Engineer: This site on the hydrogenase maturation factor HybF, from Morganella morganii, sets a polar helix end beside a strand. A binder has to satisfy exposed backbone groups while fitting its side chains among charged and greasy neighbours. Ours is a nanobody, numbered sequentially rather than by an antibody scheme.

The target sequence is: MHELSLCMSAADIIREQAEQHGIARVTDVWLEVGALADVEESALHFCFDIACRDTVAQGCTLHIDVIPAQAWCWDCSREAEIMQHAGCCPHCGSERLRISEGDDLRVKSLEGE

The starting binder is: EVQLLESGGGEVQPGGSLRLSCAASGFTISDYVMSWYRQAPGKQREWVSYINRNGRTNYAESVKGRFTISRDNAKNTLYLQMSSLRAEDTAVYYCAKSAYEGGYVDIDNYIDVWGQGTLVTVKP

The predicted pose of the binder on its target:
């Protein structure tokens, strides 16, 4: 499952960061999810709970922030923010966009004791 | 002005010991998570040890049992006692201050102040 694979990777990062920064139990995690990452938010919550079982982050509160993707518009030669794969350039309406970033998921921050 | 000034580096034979010091000014070290990092030539900077506000410590596996982090709050100074030194411990050692008090970690911005570093060389 796409969401589970992403959550397993996130859980590894959380565990490493908690160890390196003196966190014995993680209570909160903030994820940034690109608008084009092809993830469904409720599935992400479900998979995250699975990925964090038996880790320092078990039972933590997950916060998801969806971040606009960046795309290059070939017709007006500029960067544009988009929220969906089938989006058009907000400047000129062109469909000739190349995604430059915003199709991934990252761990932004965490909190614990 | 917040500053961290490391000292105590030098050359040592394998199996030897050194004590690094990090004098802090402009803030109280016991309010933050204080850390040691190191960077060997041609490698990325890596975490070595921390001491948190309540005095809990932890160590990277490669140094566990050989290094001891401590602090003297009256002198506002962080220490790293290194023993049983090995060639792979050769690196520039950095003192570091967390950006936030408490248990919040912004992964991209966890450390806000770095010292200039002190070189430790373990001769082959």
């Amino acid at each position: 499952m796409h969401e589970l694979s992403l959550c397993m990777s996130a859980a590894d990062i959380i565990r490493e960061q908690a160890e390196q920064h003196g966190i014995a139990r993680v209570t909160d995690v903030w994820l940034e999810v690109g608008a084009l990452a092809d993830v469904e938010e409720s599935a992400l919550h479900f998979c995250f709970d699975i990925a964090c079982r038996d880790t320092v982050a078990q039972g933590c509160t997950l916060h998801i922030d969806v971040i606009p993707a960046q795309a290059w518009c070939w017709d007006c030669s500029r960067e544009a923010e988009i929220m969906q794969h089938a989006g058009c350039c907000p400047h000129c309406g062109s469909e000739r966009l190349r995604i430059s970033e915003g199709d991934d998921l990252r761990v932004k921050s965490l909190e614990g004791e | 002005e917040v500053q961290l000034l490391e000292s105590g580096g030098g050359e040592v034979q394998p199996g030897g010991s050194l004590r690094l010091s990090c004098a802090a000014s402009g803030f109280t070290i016991s309010d933050y998570v204080m850390s040691w990092y190191r960077q060997a030539p041609g490698k990325q900077r890596e975490w070595v040890s921390y001491i948190n506000r309540n005095g809990r410590t932890n160590y990277a596996e490669s140094v566990k049992g050989r290094f001891t982090i401590s602090r003297d709050n009256a002198k506002n100074t962080l220490y790293l006692q290194m023993s049983s030194l090995r060639a792979e411990d050769t690196a520039v050692y950095y003192c570091a201050k967390s950006a936030y008090e408490g248990g919040y970690v912004d992964i991209d911005n966890y450390i806000d102040v770095w010292g200039q570093g002190t070189l430790v060389t373990v001769k082959p």

How do they meet?

Analyst: The binder's CDR3 pairs with the target's backbone at Lys108, Leu110 and Gly112, while its framework and CDR2 cover the helix end around target Gln20. All structures and binding outcomes here are computed, and none has been measured.

Engineer: The starting binder is our template, and the first candidate adds R56K, V105I and Y110F. Binder Arg56 grazes target Ala24, Val105 contacts target His21, Ile23 and Leu110, and Tyr110 leans on that same histidine. What's the binding verdict?

Analyst: No real change is predicted, so the template stays. These conservative replacements keep the same partners. Elsewhere, CDR2 gains hydrogen bonds to the target backbone while binder Asp106 loses its salt bridge to target Lys108, changes that may offset each other.

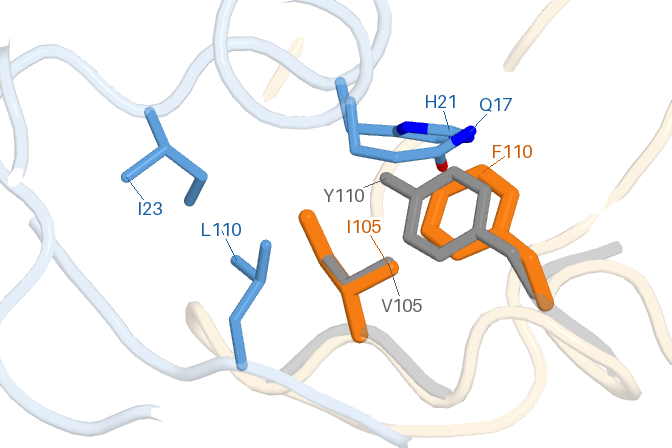
V105I and Y110F near target Gln17, His21, Ile23 and Leu110, with old side chains gray, new ones orange and target residues blue. Dashes in these pictures mark polar contacts in a single prediction; the text counts only contacts that most of the models share.

Engineer: Next come E101G, G103F and I107L in CDR3. Binder Glu101 has no steady partner, Gly103 bonds to the backbone of target Gly112, and Ile107 sits against target Gln17, Val107 and Lys108. True or false: these boost affinity.

Analyst: False; predicted affinity goes down. The binder cannot be placed reliably, so there are no contacts to explain the loss, and no single mutation can be blamed.

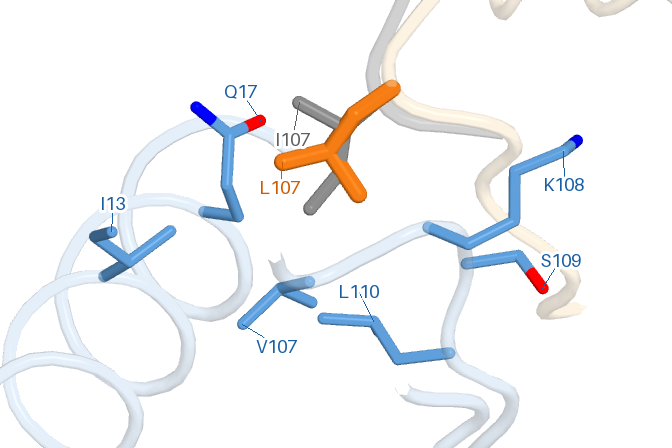
I107L among target Ile13, Gln17, Val107 and Lys108.

Engineer: Take I107F alone, replacing the isoleucine that lies between target Gln17 and the strand. Gain, loss or no change?

Analyst: A slight predicted loss. The phenylalanine keeps those contacts and also reaches target Leu110, but binder Trp47 and Tyr50 lose some packing at the helix end. The larger ring may nudge the binder out of its seat there.

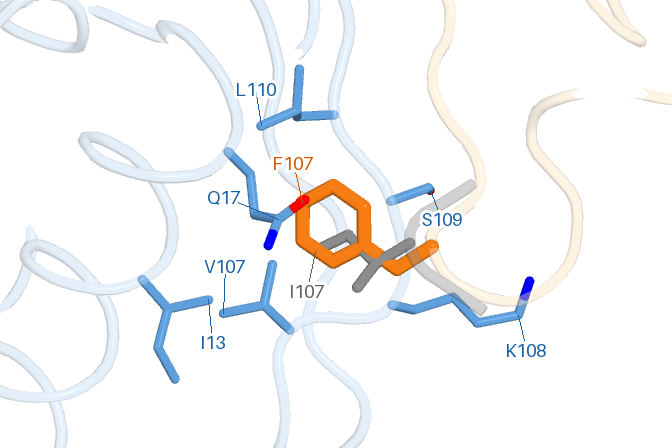
I107F with target Gln17, Val107, Lys108 and Leu110.

Engineer: Would the binder bind better or worse after Y110D, which removes the CDR3 ring resting on target His21?

Analyst: Better, by prediction, and this becomes the template. Binder Asp110 hydrogen-bonds to target His21, and binder Val33 now touches that histidine too, although some aromatic packing is lost elsewhere. A carboxylate is a natural partner for histidine, but shedding the bulky ring may matter as much.

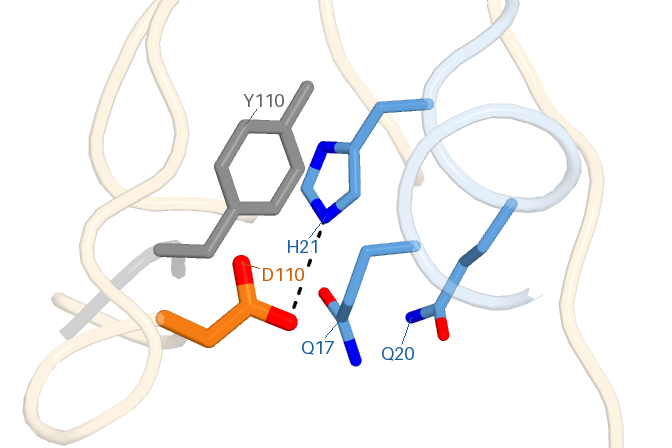
Y110D beside target Gln17, Gln20 and His21.

Engineer: In this template, binder Tyr104 lies over target Ser109 and Glu111 and hydrogen-bonds to the serine. Pick the word for binding with Y104W: stronger or weaker?

Analyst: Neither; it is modelled as about equal, and the tyrosine stays. Tryptophan gives up the hydrogen bond but covers the same residues and adds target Trp30. A broad aromatic face seems to serve here with or without a hydroxyl.

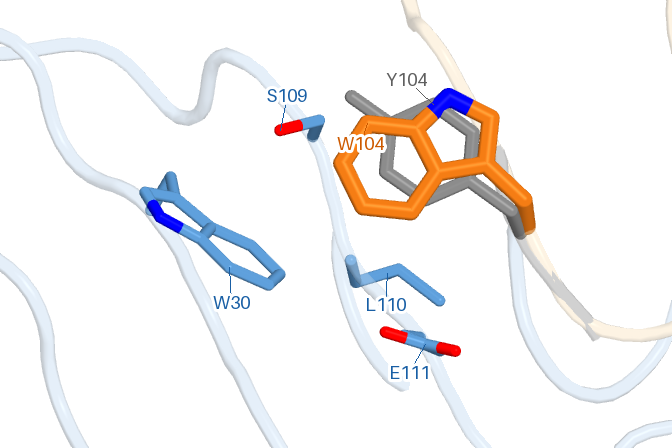
Y104W with target Trp30, Ser109 and Glu111.

Engineer: Binder Tyr50 touches target Gln20, while binder Tyr104 and Ile107 lie along the target strand. What happens to binding with Y50H, Y104Q and I107Y together?

Analyst: It is expected to deteriorate sharply, and no dependable arrangement of the complex emerges. Losing the ring at binder position 104 or crowding position 107 could contribute, but the effects cannot be separated.

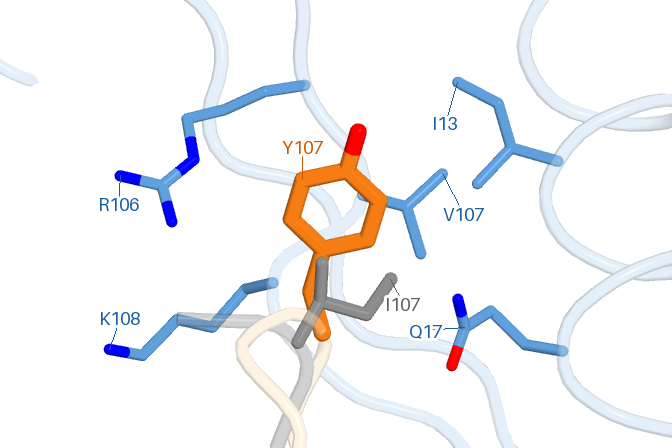
I107Y among target Gln17, Arg106, Val107 and Lys108.

Engineer: Now V105I comes by itself. Binder Val105 touches target His21 and Leu110, pairing with the leucine's backbone. What's the verdict?

Analyst: Unfavorable: weaker predicted binding. Isoleucine adds contacts with target Gln17 and Ile23, yet binder Asp110 loses its hydrogen bond to target His21. The extra methyl group may disturb the fit against the helix. This mutation was also part of the neutral first candidate, so its cost may depend on its neighbours.

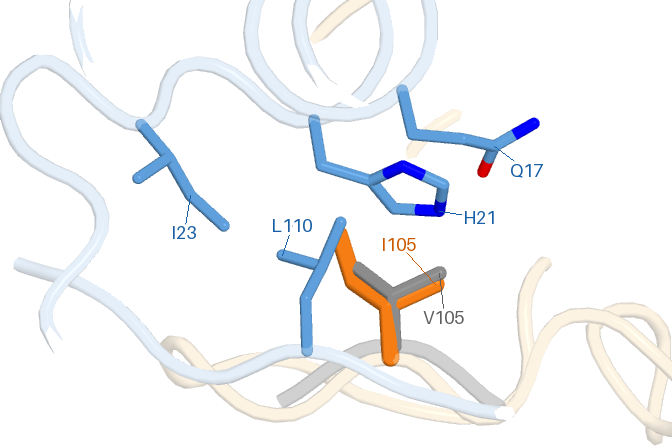
V105I with target Gln17, His21, Ile23 and Leu110.

Engineer: Consider V33P, G103P and D110E. Binder Val33, in CDR1, contacts target Gln20 and His21, Gly103 pairs with target Gly112, and Asp110 bonds to target His21. True or false: affinity rises.

Analyst: False; computed affinity falls a long way, and the binder's position is too uncertain to read contacts from. Prolines restrict the backbone and could distort both loops, though the longer acid may also play a part.

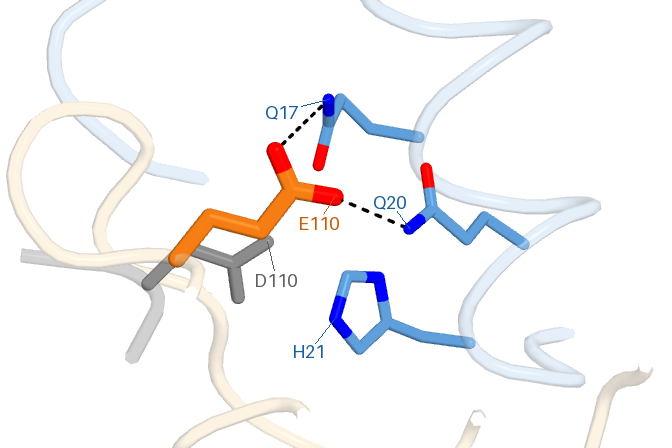
D110E near target Gln17, Gln20 and His21.

Engineer: And G103P alone, at the glycine whose backbone bonds to target Gly112? Gain, loss or no change?

Analyst: A predicted loss. Proline keeps that bond and adds packing against target Ile23, Gly112 and Glu113, so the contacts don't account for it. Perhaps the loop needs a shape or flexibility that glycine allows.

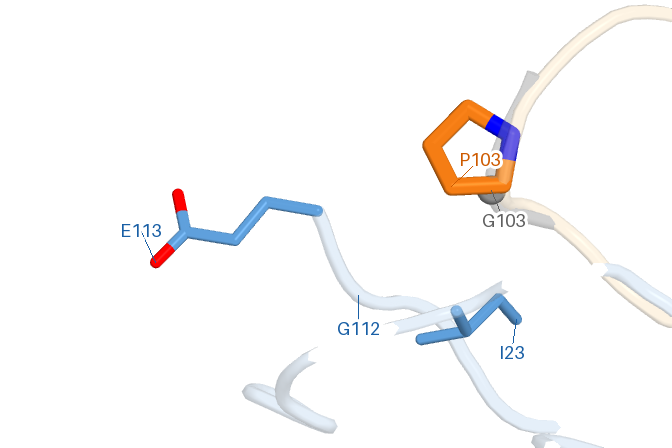
G103P beside target Ile23, Gly112 and Glu113.

Engineer: I107T puts a small polar residue where binder Ile107 meets target Gln17, Val107 and Lys108. Better or worse?

Analyst: Neither; predicted binding is similar, and the template is unchanged. Threonine lets go of target Gln17 but keeps the strand pairing and adds hydrogen bonds to the backbone of target Val107 and Lys108. Those may compensate for the lost hydrophobic surface.

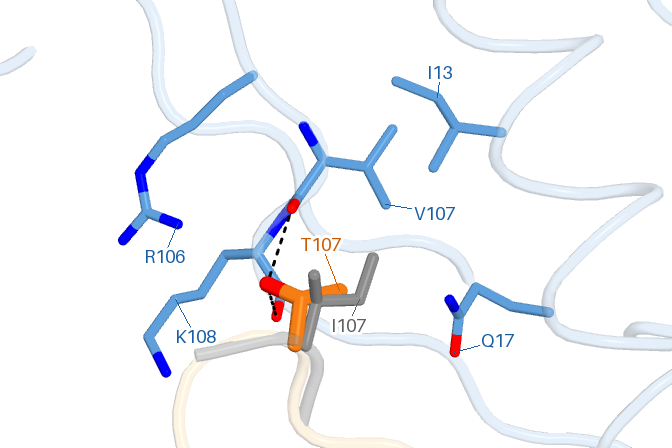
I107T with target Ile13, Gln17, Val107 and Lys108.

Engineer: In CDR2, Y50T replaces the ring lying against target Gln20. Stronger or weaker?

Analyst: Much stronger in the prediction, making this the new template. Binder Thr50 hydrogen-bonds to the backbone of target Gln20 and nestles against that residue and His21. Around it, binder Trp47 regains target Gln20, Arg56 meets target Gly22, and Asn58 bonds to the backbone of target Glu19.

A helix end exposes carbonyl groups, and a short side chain probably lets this whole face of the binder settle onto them. The gain comes even though binder Asp110 loses its bond to target His21.

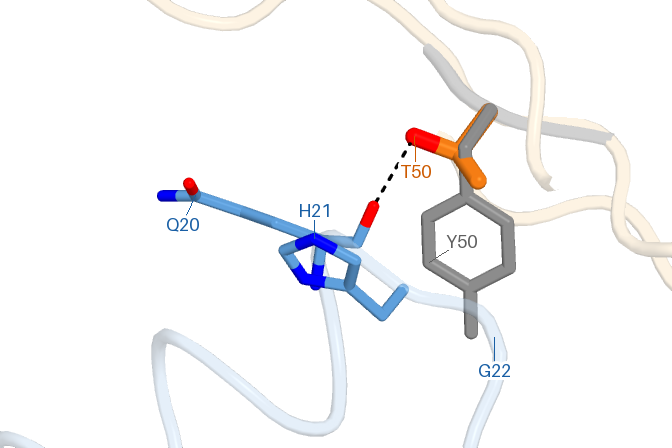
Y50T near target Gln20, His21 and Gly22, with the old binder laid onto the new pose.

Engineer: T50S trims a methyl group from that threonine, which touches target Gln20 and His21. What happens to binding?

Analyst: It is expected to stay level, so threonine remains. Serine loses the packing but keeps the bond to the target's Gln20 backbone. That suggests small size and a hydroxyl matter more than the methyl.

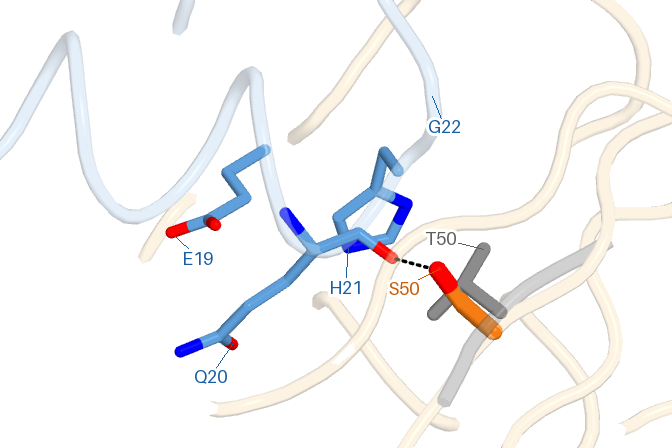
T50S with target Glu19, Gln20, His21 and Gly22.

Engineer: Binder Val33 and Val105 both contact target His21, which binder Ser98 only brushes, and Val105 also pairs with target Leu110. What's the verdict on V33T, S98L and V105L?

Analyst: Unfavorable, with weaker computed binding. Binder Leu98 now presses on the histidine, Thr33 hardly reaches it, and Leu105 keeps the valine's partners. Binder Tyr100 gains contacts, but CDR2 loses packing on target Glu19 and Gly22. Added bulk around the histidine may lift CDR2 away, though no one mutation is isolated.

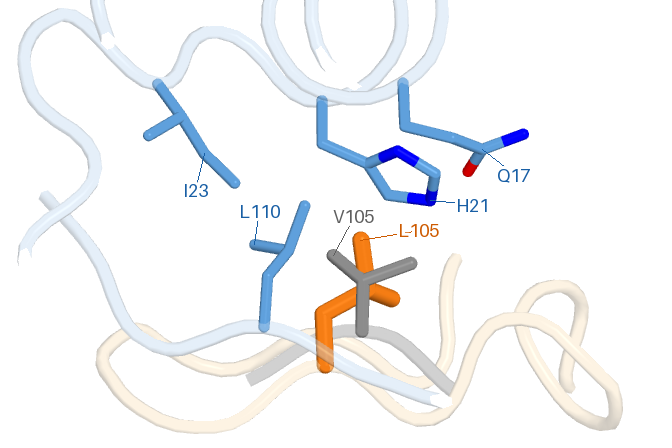
V105L among target Gln17, His21, Ile23 and Leu110.

Engineer: Here are R53S, I107L and D110L. Binder Arg53 has no stable contact, Ile107 meets target Gln17, Val107 and Lys108, and Asp110 now only skims target Gln17 and His21. True or false: this boosts affinity.

Analyst: True, predicted affinity rises slightly, and all three enter the template. Binder Ser53 has no steady partner either, Leu107 keeps the isoleucine's contacts, and the binder's new Leu110 rests against target Gln17. Binder Asp108 also gains a salt bridge to target Lys108.

Leucine may use position 110 better than an acid that has lost its hydrogen bond, but the credit belongs to the set. I107L, seen earlier in a weaker candidate, appears tolerable in this company.

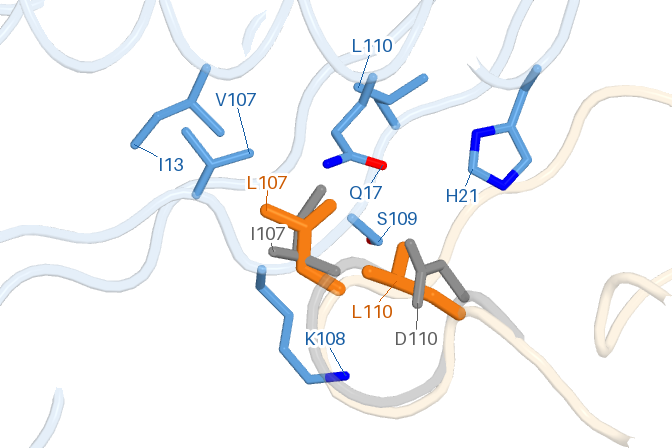
I107L and D110L with target Gln17, His21, Val107 and Lys108.

Engineer: Binder Tyr104 now covers target Trp30 and Ser109 and hydrogen-bonds to the serine. Gain, loss or no change from Y104M?

Analyst: A large predicted loss. Methionine holds only target Trp30, and some CDR2 packing goes too. Since tryptophan was tolerated without the hydrogen bond, the likelier cause is the missing flat ring, which a flexible chain replaces poorly.

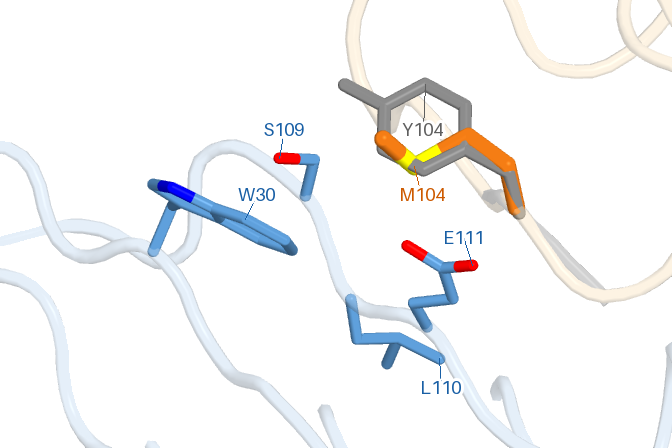
Y104M beside target Trp30, Ser109 and Glu111.

Engineer: Binder Arg56, in CDR2, lies across target Gly22 and Ala24. Better or worse after R56W?

Analyst: Far worse, according to the prediction. Tryptophan touches target Glu19 and Gly22 but leaves Ala24. Binder Asn58 trades its bond to the backbone of target Glu19 for one to the side chain, and binder Asn52 and Leu110 lose packing on target Gly22 and Gln17, respectively. Lysine was tolerated in the first candidate, so a slender, flexible, positive side chain may suit this spot better than a rigid ring.

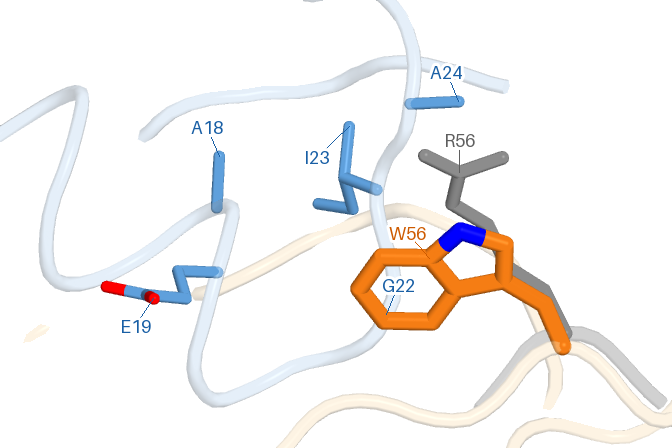
R56W near target Glu19, Gly22 and Ala24.

Engineer: Which design comes out best overall?

Analyst: The template carrying Y50T, R53S, I107L and Y110L, the last reached by way of aspartate. It is predicted to bind far better than the start, with a confidently modelled interface.

Its sequence is: EVQLLESGGGEVQPGGSLRLSCAASGFTISDYVMSWYRQAPGKQREWVSTINSNGRTNYAESVKGRFTISRDNAKNTLYLQMSSLRAEDTAVYYCAKSAYEGGYVDLDNLIDVWGQGTLVTVKP

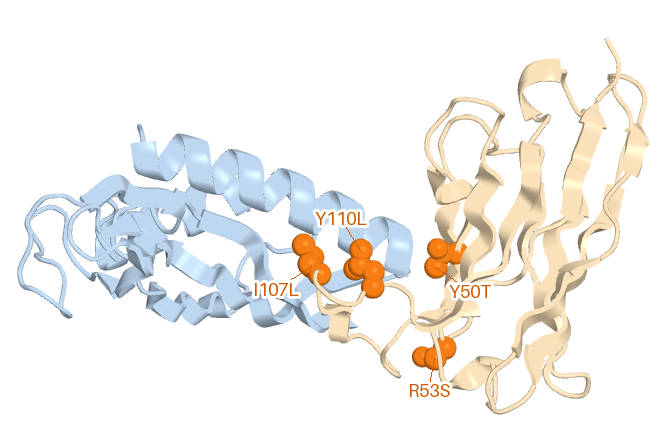
The whole final complex, with the target pale blue, the binder pale orange and side chains that differ from the start as orange spheres.

Engineer: So what does this target want from a binder?

Analyst: The predictions favor holding the strand and the helix end together. Along the strand, binder Gly103, Val105 and Leu107 pair with the backbone of target Gly112, Leu110 and Lys108. Binder Asp106 and Asp108 supply negative charge for target Lys108 and Arg106. The preferred binder side chains are glycine at 103, an aromatic at 104, valine at 105 and something of moderate size at 107. At binder position 110, aspartate or leucine appears preferable to a ring.

At the helix end, the predictions most clearly favor a small hydroxyl-bearing residue at binder position 50, supported by binder Val33, Trp47, Asn52, Asn58 and a flexible Arg56. They argue against tyrosine at 50, tryptophan at 56, proline at 103, methionine at 104, and extra bulk at 105 or 107. Larger side chains often touch more of this target without improving predicted binding, so a close fit to its exposed backbone seems the better guide.